# Tuning a helical minibinder against a Corynebacterium DUF559 protein

The target is a DUF559 domain-containing protein from Corynebacterium, possibly just one domain of it: MRRAPLESWARAQILTADLPEITSVEPQVPVLGGSRRVDLMVNGFLVVETDGELKYDGSTGVAPTEQMRRDRERDRELSNAGIPRMHVTYGDLANVVKGESRFIRMLRETLQAHARRAA

The starting design is a 91-residue minibinder: MEERYKKLLIKLLNEGKKVSDAEIKEIFDFIEENPEIAFIILLEILKEGRINFNKEDRFMAKSLFGYIYYQITGDMEKGEEEFKKRLEELQ

The two are predicted to dock like this:
Amino acid sequence: MRRAPLESWARAQILTADLPEITSVEPQVPVLGGSRRVDLMVNGFLVVETDGELKYDGSTGVAPTEQMRRDRERDRELSNAGIPRMHVTYGDLANVVKGESRFIRMLRETLQAHARRAA
Amino acid sequence: MEERYKKLLIKLLNEGKKVSDAEIKEIFDFIEENPEIAFIILLEILKEGRINFNKEDRFMAKSLFGYIYYQITGDMEKGEEEFKKRLEELQ
């Protein structure tokens, strides 16, 4: 059985971090009227995409150049729809400083930036 | 395979910024194929005290515990409760 390891690890890190800025984390959320599904949605609006560099080595069963094209097209669709998103790598999840990963630091800063804009 | 996984997992827990993407993939491939064994080995590492709890390692250990527990049970939230229980047993 194949799982989406970066997505699940990112979700585990969010739960571990227990950030006050986070009110919800939902996996596998349909967007764009159901034509796309995003890895995680935080607070009902922020998409978190777990994009491991290794998916471009052919391990997904899709040629690396085609996978890159599909990822760019998906990213363009989300951007054109005005859906805020961040991309997360293995390194973001593995790099821990002062009790939080680079991923968690980026997530907190992104949520804080969006909160300031809404205020 | 178990010895390689244990070595890489210790490296991830202690020196995460020095672990390559390929090494991280090896760890997670092992977990996907052998989640129960991967869980037992993590607990062994924690009991043996072979990781540095003084700084960031608790975050990494806790989040990986939650991830592996989820792979076994389907319940990530109970993983945090289980980690707290197992950590208390180590003290």

The site centers on a target helix running from Pro5 to Ala17, with Arg2 and Arg3 in the loop before it. Alongside lie the target's Tyr90, Leu93 and Ala94, also helical, and a loop from Asn95 to Ser101. The binder meets this surface mainly with its second and fourth helices.

All structures and changes in binding here come from computation, not experiment. Each variant is built on the incumbent, the best design so far, and compared with it. Substitutions always refer to the binder.

## 1. Leu12Tyr/Glu80Gly

Leu12, in the binder's first helix, rests against target Trp9 and Ala94, while Glu80 in the fifth helix only grazes target Leu15. Computed binding drops sharply. The pair yields no reliable complex to inspect. Tyrosine may crowd the interface, or glycine may loosen its helix.

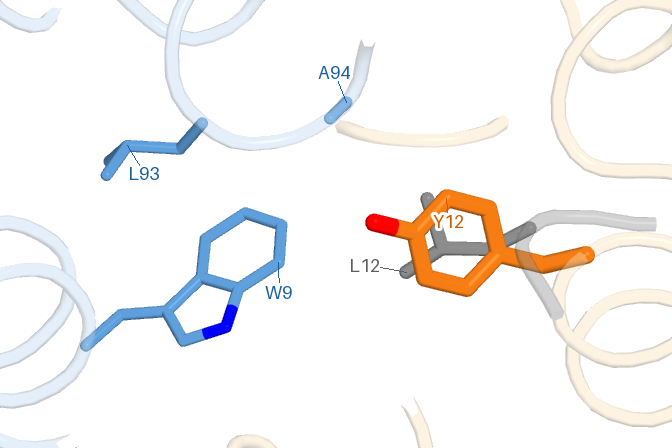
Leu12Tyr near target Trp9, Leu93 and Ala94, with the old side chain gray, the new one orange and target residues blue. These views use one predicted model apiece and draw its polar contacts as dashes; some don't hold up in repeat predictions, and the text doesn't count them.

## 2. Glu56Gln/Gln71Lys

These positions lie at opposite ends of the fourth helix. Glu56 contacts target Val96, Val97 and Lys98, hydrogen-bonding to the last one's backbone, and Gln71 hydrogen-bonds to target Arg3.

The variant is inferior by the score. Gln56 merely brushes target Gly99, and Lys71 finds no steady partner. Losing both hydrogen bonds probably outweighs a new salt bridge from binder Glu32 to target Arg2.

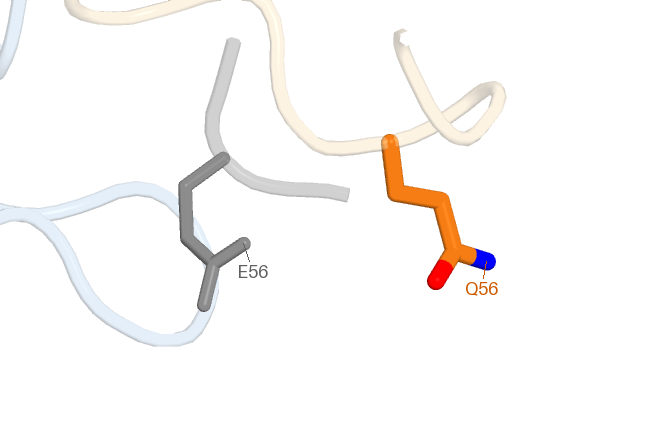
Glu56Gln, with the old binder laid onto the new pose and no target residue close enough to draw.

## 3. Tyr67Met/Tyr70Trp/Glu77Asp

In the fourth helix, Tyr67 covers target Pro5, Ser8 and Trp9, and Tyr70 leans on Ser8. Glu77 hardly reaches target Leu15.

Computed binding goes down. Met67 gives up the Pro5 contact, Trp70 adds one with target Arg3, and Asp77 stays peripheral. Binder Met76 also loses target Ser8, but other contacts appear, so the cause is unclear.

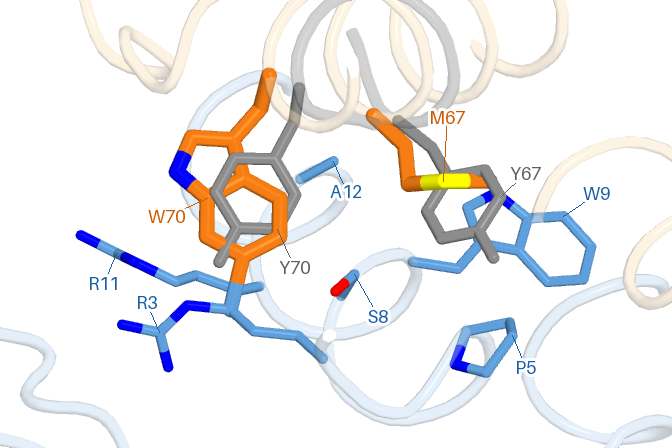
Tyr67Met and Tyr70Trp beside target Arg3, Pro5, Ser8, Trp9, Arg11 and Ala12.

## 4. Phe28Leu/Glu56Asp/Tyr67Ala

Phe28, in the second helix, shares target Pro5 and Trp9 with Tyr67. Glu56 holds the target loop at the Lys98 backbone.

This combination is superior by the score and becomes the incumbent. Leu28 keeps both of its partners and adds target Leu6 and Tyr90, while Ala67 still touches Ser8 and Trp9. Asp56 hydrogen-bonds to the backbones of target Lys98 and Gly99. Removing two bulky rings may let the helices settle closer, though no substitution can take the credit alone.

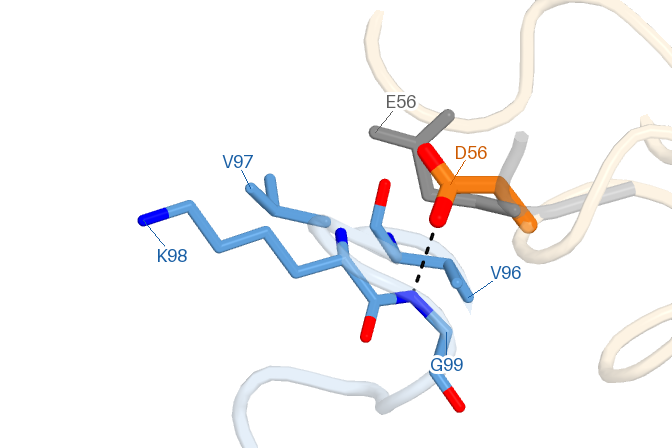
Glu56Asp at the target loop of Val96, Val97, Lys98 and Gly99.

## 5. Leu28Lys/Ile31Leu

Leu28 now sits among target Pro5, Leu6, Trp9 and Tyr90. Ile31, a turn along the helix, has no lasting target contact. The result is far inferior by the score, with no dependable pose. Burying a lysine's charge in that hydrophobic patch is the likelier problem.

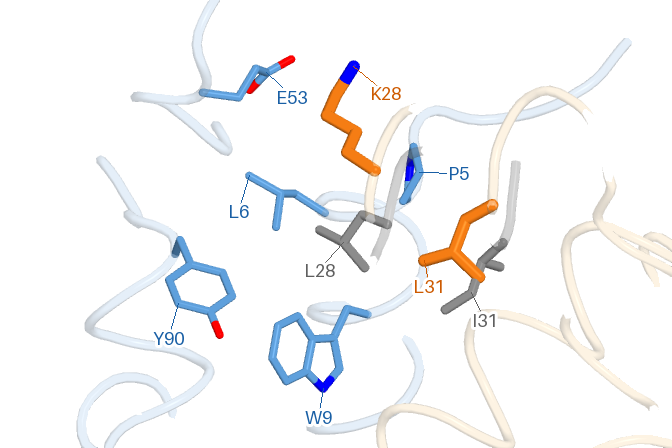
Leu28Lys and Ile31Leu, with target Pro5, Leu6, Trp9, Glu53 and Tyr90.

## 6. Met60Gln/Tyr70Glu

Along the fourth helix, Met60 lies against target Trp9, Ala94 and Val96, and Tyr70 against target Arg3 and Ser8.

Computed binding goes up, and both substitutions carry forward. Gln60 still contacts Trp9 and Val96, and now hydrogen-bonds to target Trp9, Gln13 and the Leu93 backbone. Glu70 forms a salt bridge with target Arg11 and a hydrogen bond with Ser8. Both new side chains appear to satisfy polar groups that their predecessors left unpaired.

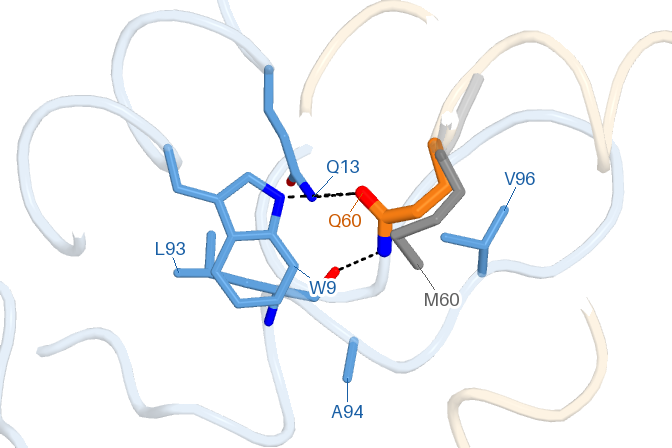
Met60Gln amid target Trp9, Gln13, Leu93, Ala94 and Val96.

## 7. Leu12Phe/Lys62Glu

Leu12 touches target Trp9 and Ala94, and Lys62 in the fourth helix rests on target Thr16.

By the score, the pair is inferior. Both new residues keep the old partners, but binder Gln60 loses its hold on target Trp9, and binder Phe59 loses target Ile104. The larger ring may disturb its neighbors, though the charge reversal could also contribute.

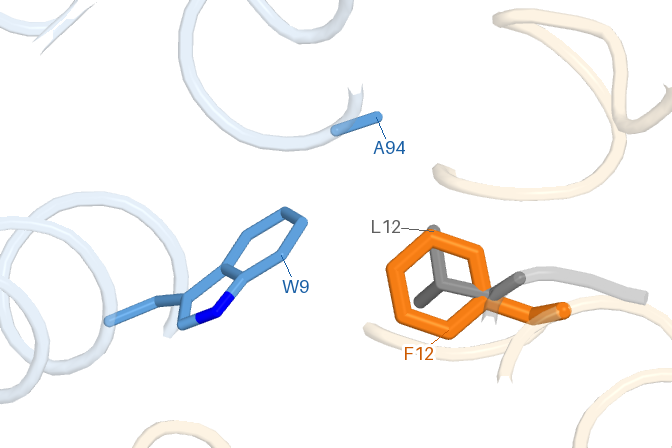
Leu12Phe next to target Trp9 and Ala94.

## 8. Ala67Tyr/Gln71Asp

Ala67, which touches target Ser8 and Trp9, reverts to its original tyrosine. Gln71, also replaced, hydrogen-bonds to the backbone of target Arg3.

Computed binding falls. Tyr67 regains target Pro5, but Asp71 makes no stable contact and binder Glu70 loses its bond to target Ser8. Aspartate may be too short to stand in for glutamine, and the ring may get in Glu70's way.

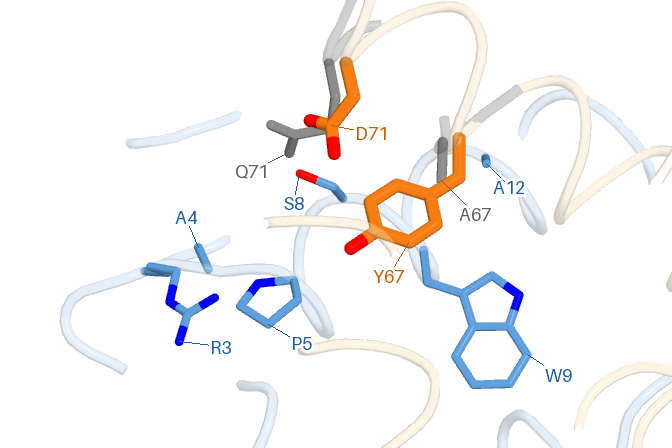
Ala67Tyr and Gln71Asp near target Arg3, Ala4, Pro5, Ser8, Trp9 and Ala12.

## 9. Gln71Asn/Met76Asn

Gln71 reaches the target's Arg3 backbone, while Met76 in the fifth helix spans target Ser8, Arg11, Ala12 and Leu15.

The incumbent remains superior by the score. Asn71 only skims target Ala4, Pro5 and Ser8, and Asn76 retains just Leu15. Asparagine seems to lack the reach for either job.

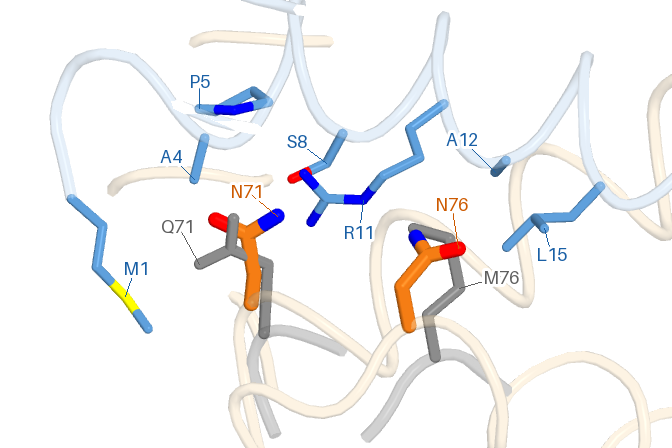
Met76Asn and Gln71Asn, with target Met1, Ala4, Pro5, Ser8, Arg11, Ala12 and Leu15.

## 10. Lys17Leu/Met76Phe

Lys17, in the loop after the binder's first helix, contacts target Asn95. Met76 lies along the target helix from Ser8 to Leu15. Computed binding goes down steeply, and no convincing pose emerges. Leucine may suit the loop poorly, or a rigid ring may fit less well than flexible methionine.

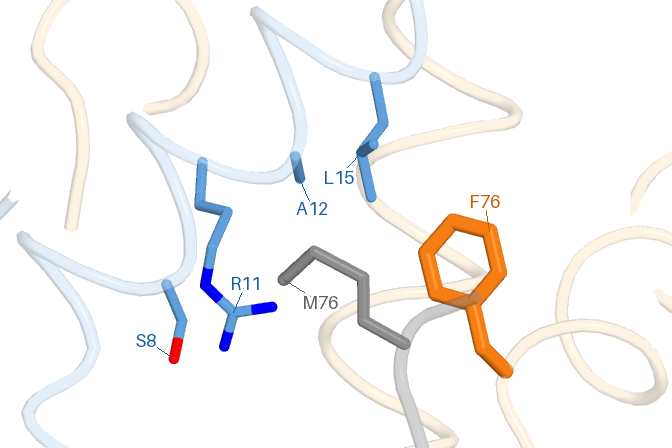
Met76Phe laid onto the earlier design's pose, beside target Ser8, Arg11, Ala12 and Leu15.

## 11. Phe59Gln/Gln71Phe

Phe59, in the fourth helix, fills a pocket formed by target Gln13, Thr16, Ala17, Val96, Gly99, Ser101 and Ile104. Gln71 supplies the hydrogen bond to the target's Arg3 backbone.

The swap is far inferior by the score and leaves the binding pose uncertain. Glutamine probably fills the pocket poorly, and a phenylalanine side chain at 71 cannot make that hydrogen bond.

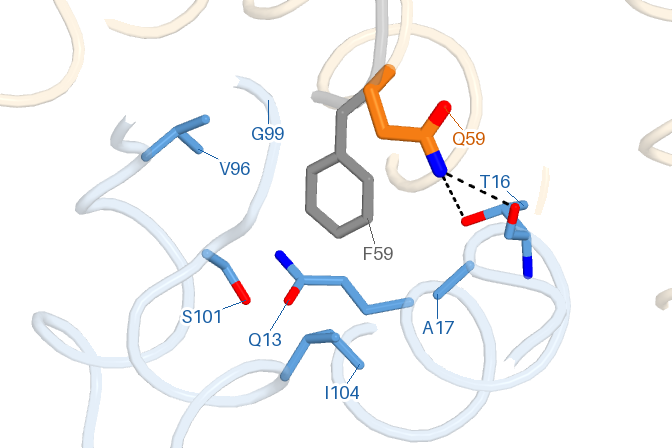
Phe59Gln, with target Gln13, Thr16, Ala17, Val96, Gly99, Ser101 and Ile104.

## 12. Leu12Gln/Leu28Phe/Met76Phe

Leu12 and Leu28 both touch target Trp9, and Met76 contacts target Ser8, Arg11, Ala12 and Leu15.

Here computed binding declines. Gln12 loses steady contact, Phe28 touches only target Pro5 and Ser8, and Phe76 keeps only Ala12 and Leu15. Binder Gln60 also loses its bond to Trp9, so weaker coverage of that tryptophan is a plausible cause. Since Phe76 permits a pose here, it is unlikely to explain variant 10 by itself.

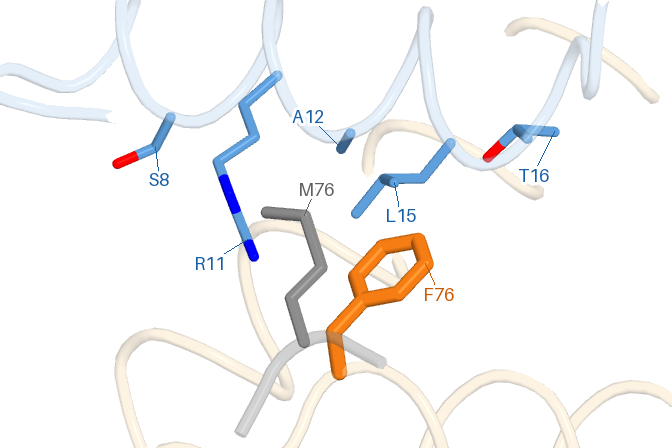
Met76Phe against target Ser8, Arg11, Ala12, Leu15 and Thr16.

## 13. Leu28Ala/Phe59Leu

Two hydrophobic side chains shrink: Leu28 in the patch around target Trp9, and Phe59 in the pocket between the target's helix and loop.

The loss in computed binding is large. Ala28 reaches only target Tyr90, and Leu59 only target Thr16. Being hydrophobic is apparently not enough without the volume to fill these spaces.

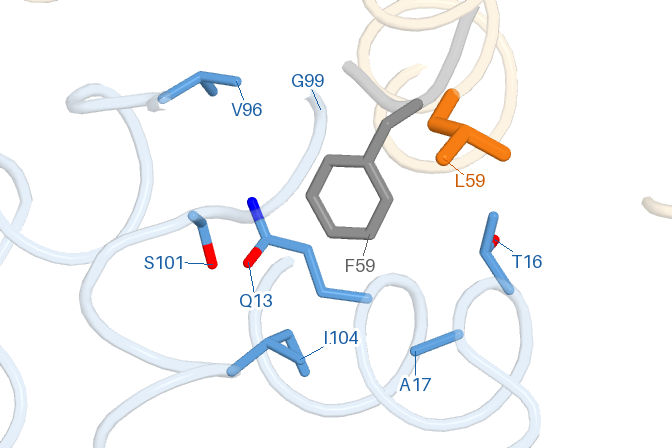
Phe59Leu, with target Gln13, Thr16, Ala17, Val96, Gly99, Ser101 and Ile104.

## 14. Ser63Ala/Glu80Leu

Ser63, midway along the fourth helix, faces target Ala12 and Gln13. Glu80 makes only glancing contact with target Leu15.

The variant is superior by the score and takes over as incumbent. Ala63 keeps the same partners, and Leu80 now packs against Leu15 as binder Met76 lets go of it. Binder Glu70 gains a second salt bridge, to target Arg3. Alanine favors helices and leucine suits a nonpolar neighbor, so either could be helping.

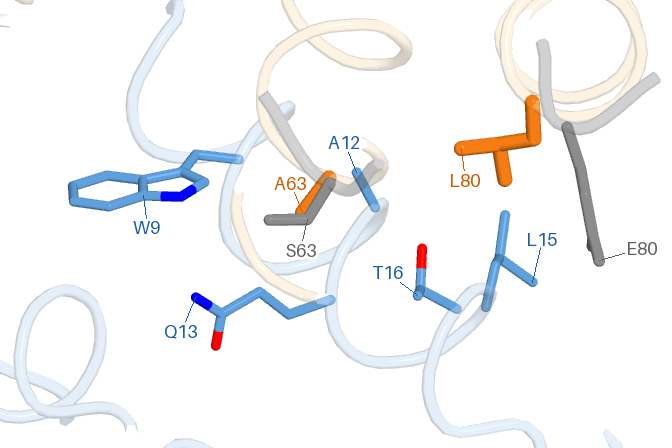
Ser63Ala and Glu80Leu along target Trp9, Ala12, Gln13, Leu15 and Thr16.

## 15. Lys55Gln/Leu64Asn

Both positions belong to the fourth helix, where Lys55 has no steady target partner and Leu64 presses on target Trp9.

Computed binding goes down. Gln55 remains unengaged, and Asn64 hydrogen-bonds to Trp9. Meanwhile, binder Leu12 and Lys17 lose their contacts with target Trp9, Ala94 and Asn95. The new bond seems poor compensation for the lost packing.

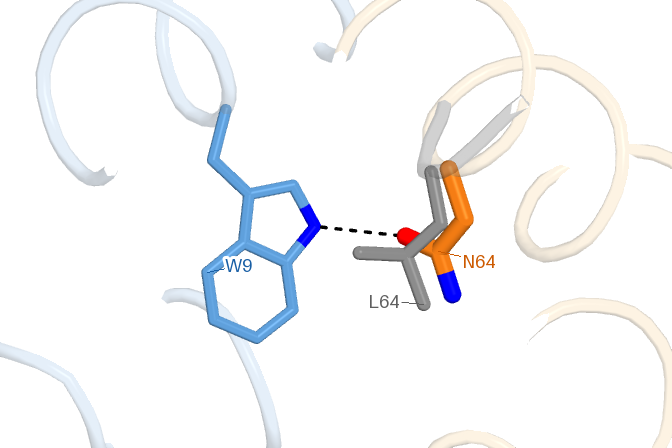
Leu64Asn beside target Trp9.

## 16. Leu12Gln/Leu80Lys

Leu12 meets target Trp9 and Ala94, and Leu80 covers target Leu15.

This pair proves inferior by the score. Gln12 keeps both partners this time and adds a hydrogen bond to the Ala94 backbone, while Lys80 barely reaches target Leu15 and Asp18. Giving up hydrophobic surface at both positions may be the cost.

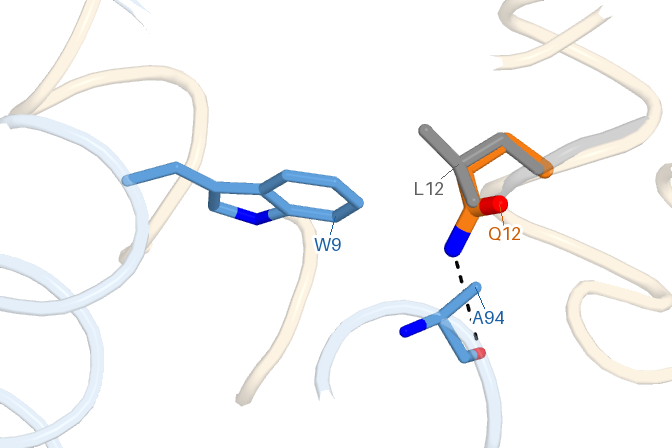
Leu12Gln with target Trp9 and Ala94.

## 17. Leu12Ile/Leu80Glu

Leu12, against target Trp9 and Ala94, becomes its β-branched isomer. Leu80, against target Leu15, returns to glutamate.

Computed binding ends up lower. Ile12 keeps Trp9 but misses Ala94, and Glu80 has no consistent contact, although binder Met76 returns to Leu15. Leucine seems the better fit at both positions, but their effects cannot be separated.

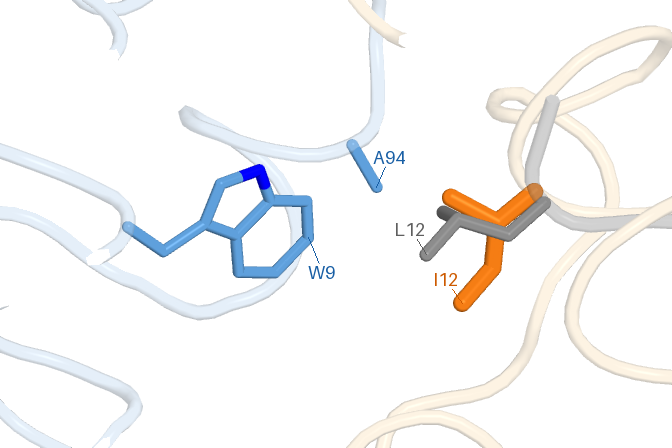
Leu12Ile facing target Trp9 and Ala94.

## What this target wants

The best design overall is variant 14: MEERYKKLLIKLLNEGKKVSDAEIKEILDFIEENPEIAFIILLEILKEGRINFNKDDRFQAKALFGAIYEQITGDMEKGLEEFKKRLEELQ

It carries Phe28Leu/Glu56Asp/Met60Gln/Ser63Ala/Tyr67Ala/Tyr70Glu/Glu80Leu. It is far superior to the start by the score, and its interface is predicted with confidence.

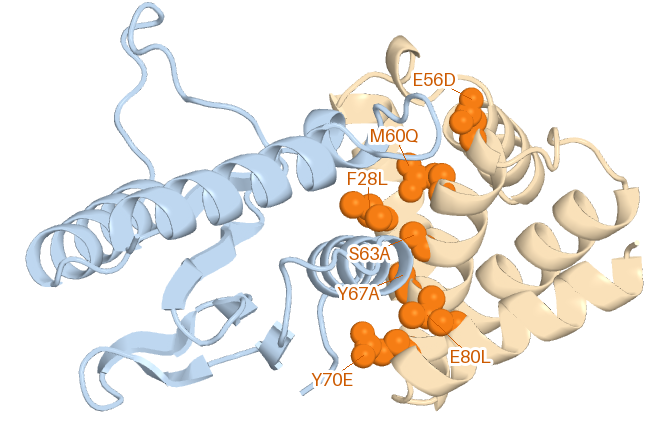
The final complex, with the target pale blue, the binder pale orange and side chains that differ from the start as orange spheres.

Because substitutions always came in groups, preferences at single positions are inferences. The predictions favor surrounding target Trp9 with medium-sized hydrophobic side chains: binder Leu12, Ile24, Leu28 and Leu64. They favor phenylalanine at binder position 59 to fill the pocket, and small alanines at 63 and 67 against the target helix. Binder Met76 extends the contact along that helix, and Leu80 covers target Leu15.

Polar side chains are favored where they reach specific partners. Binder Gln60 bonds to target Trp9, Gln13 and the Leu93 backbone. Binder Glu70 pairs with target Arg3 and Arg11, and binder Gln71 bonds to the Arg3 backbone and Ser8. Binder Asp56 is retained but no longer figures among the interface contacts.

On the binder, the predictions argue against aromatic rings at 12 and 28, a charge at 28 or 80, smaller residues at 59, asparagine at 64 or 76, and replacing Gln71.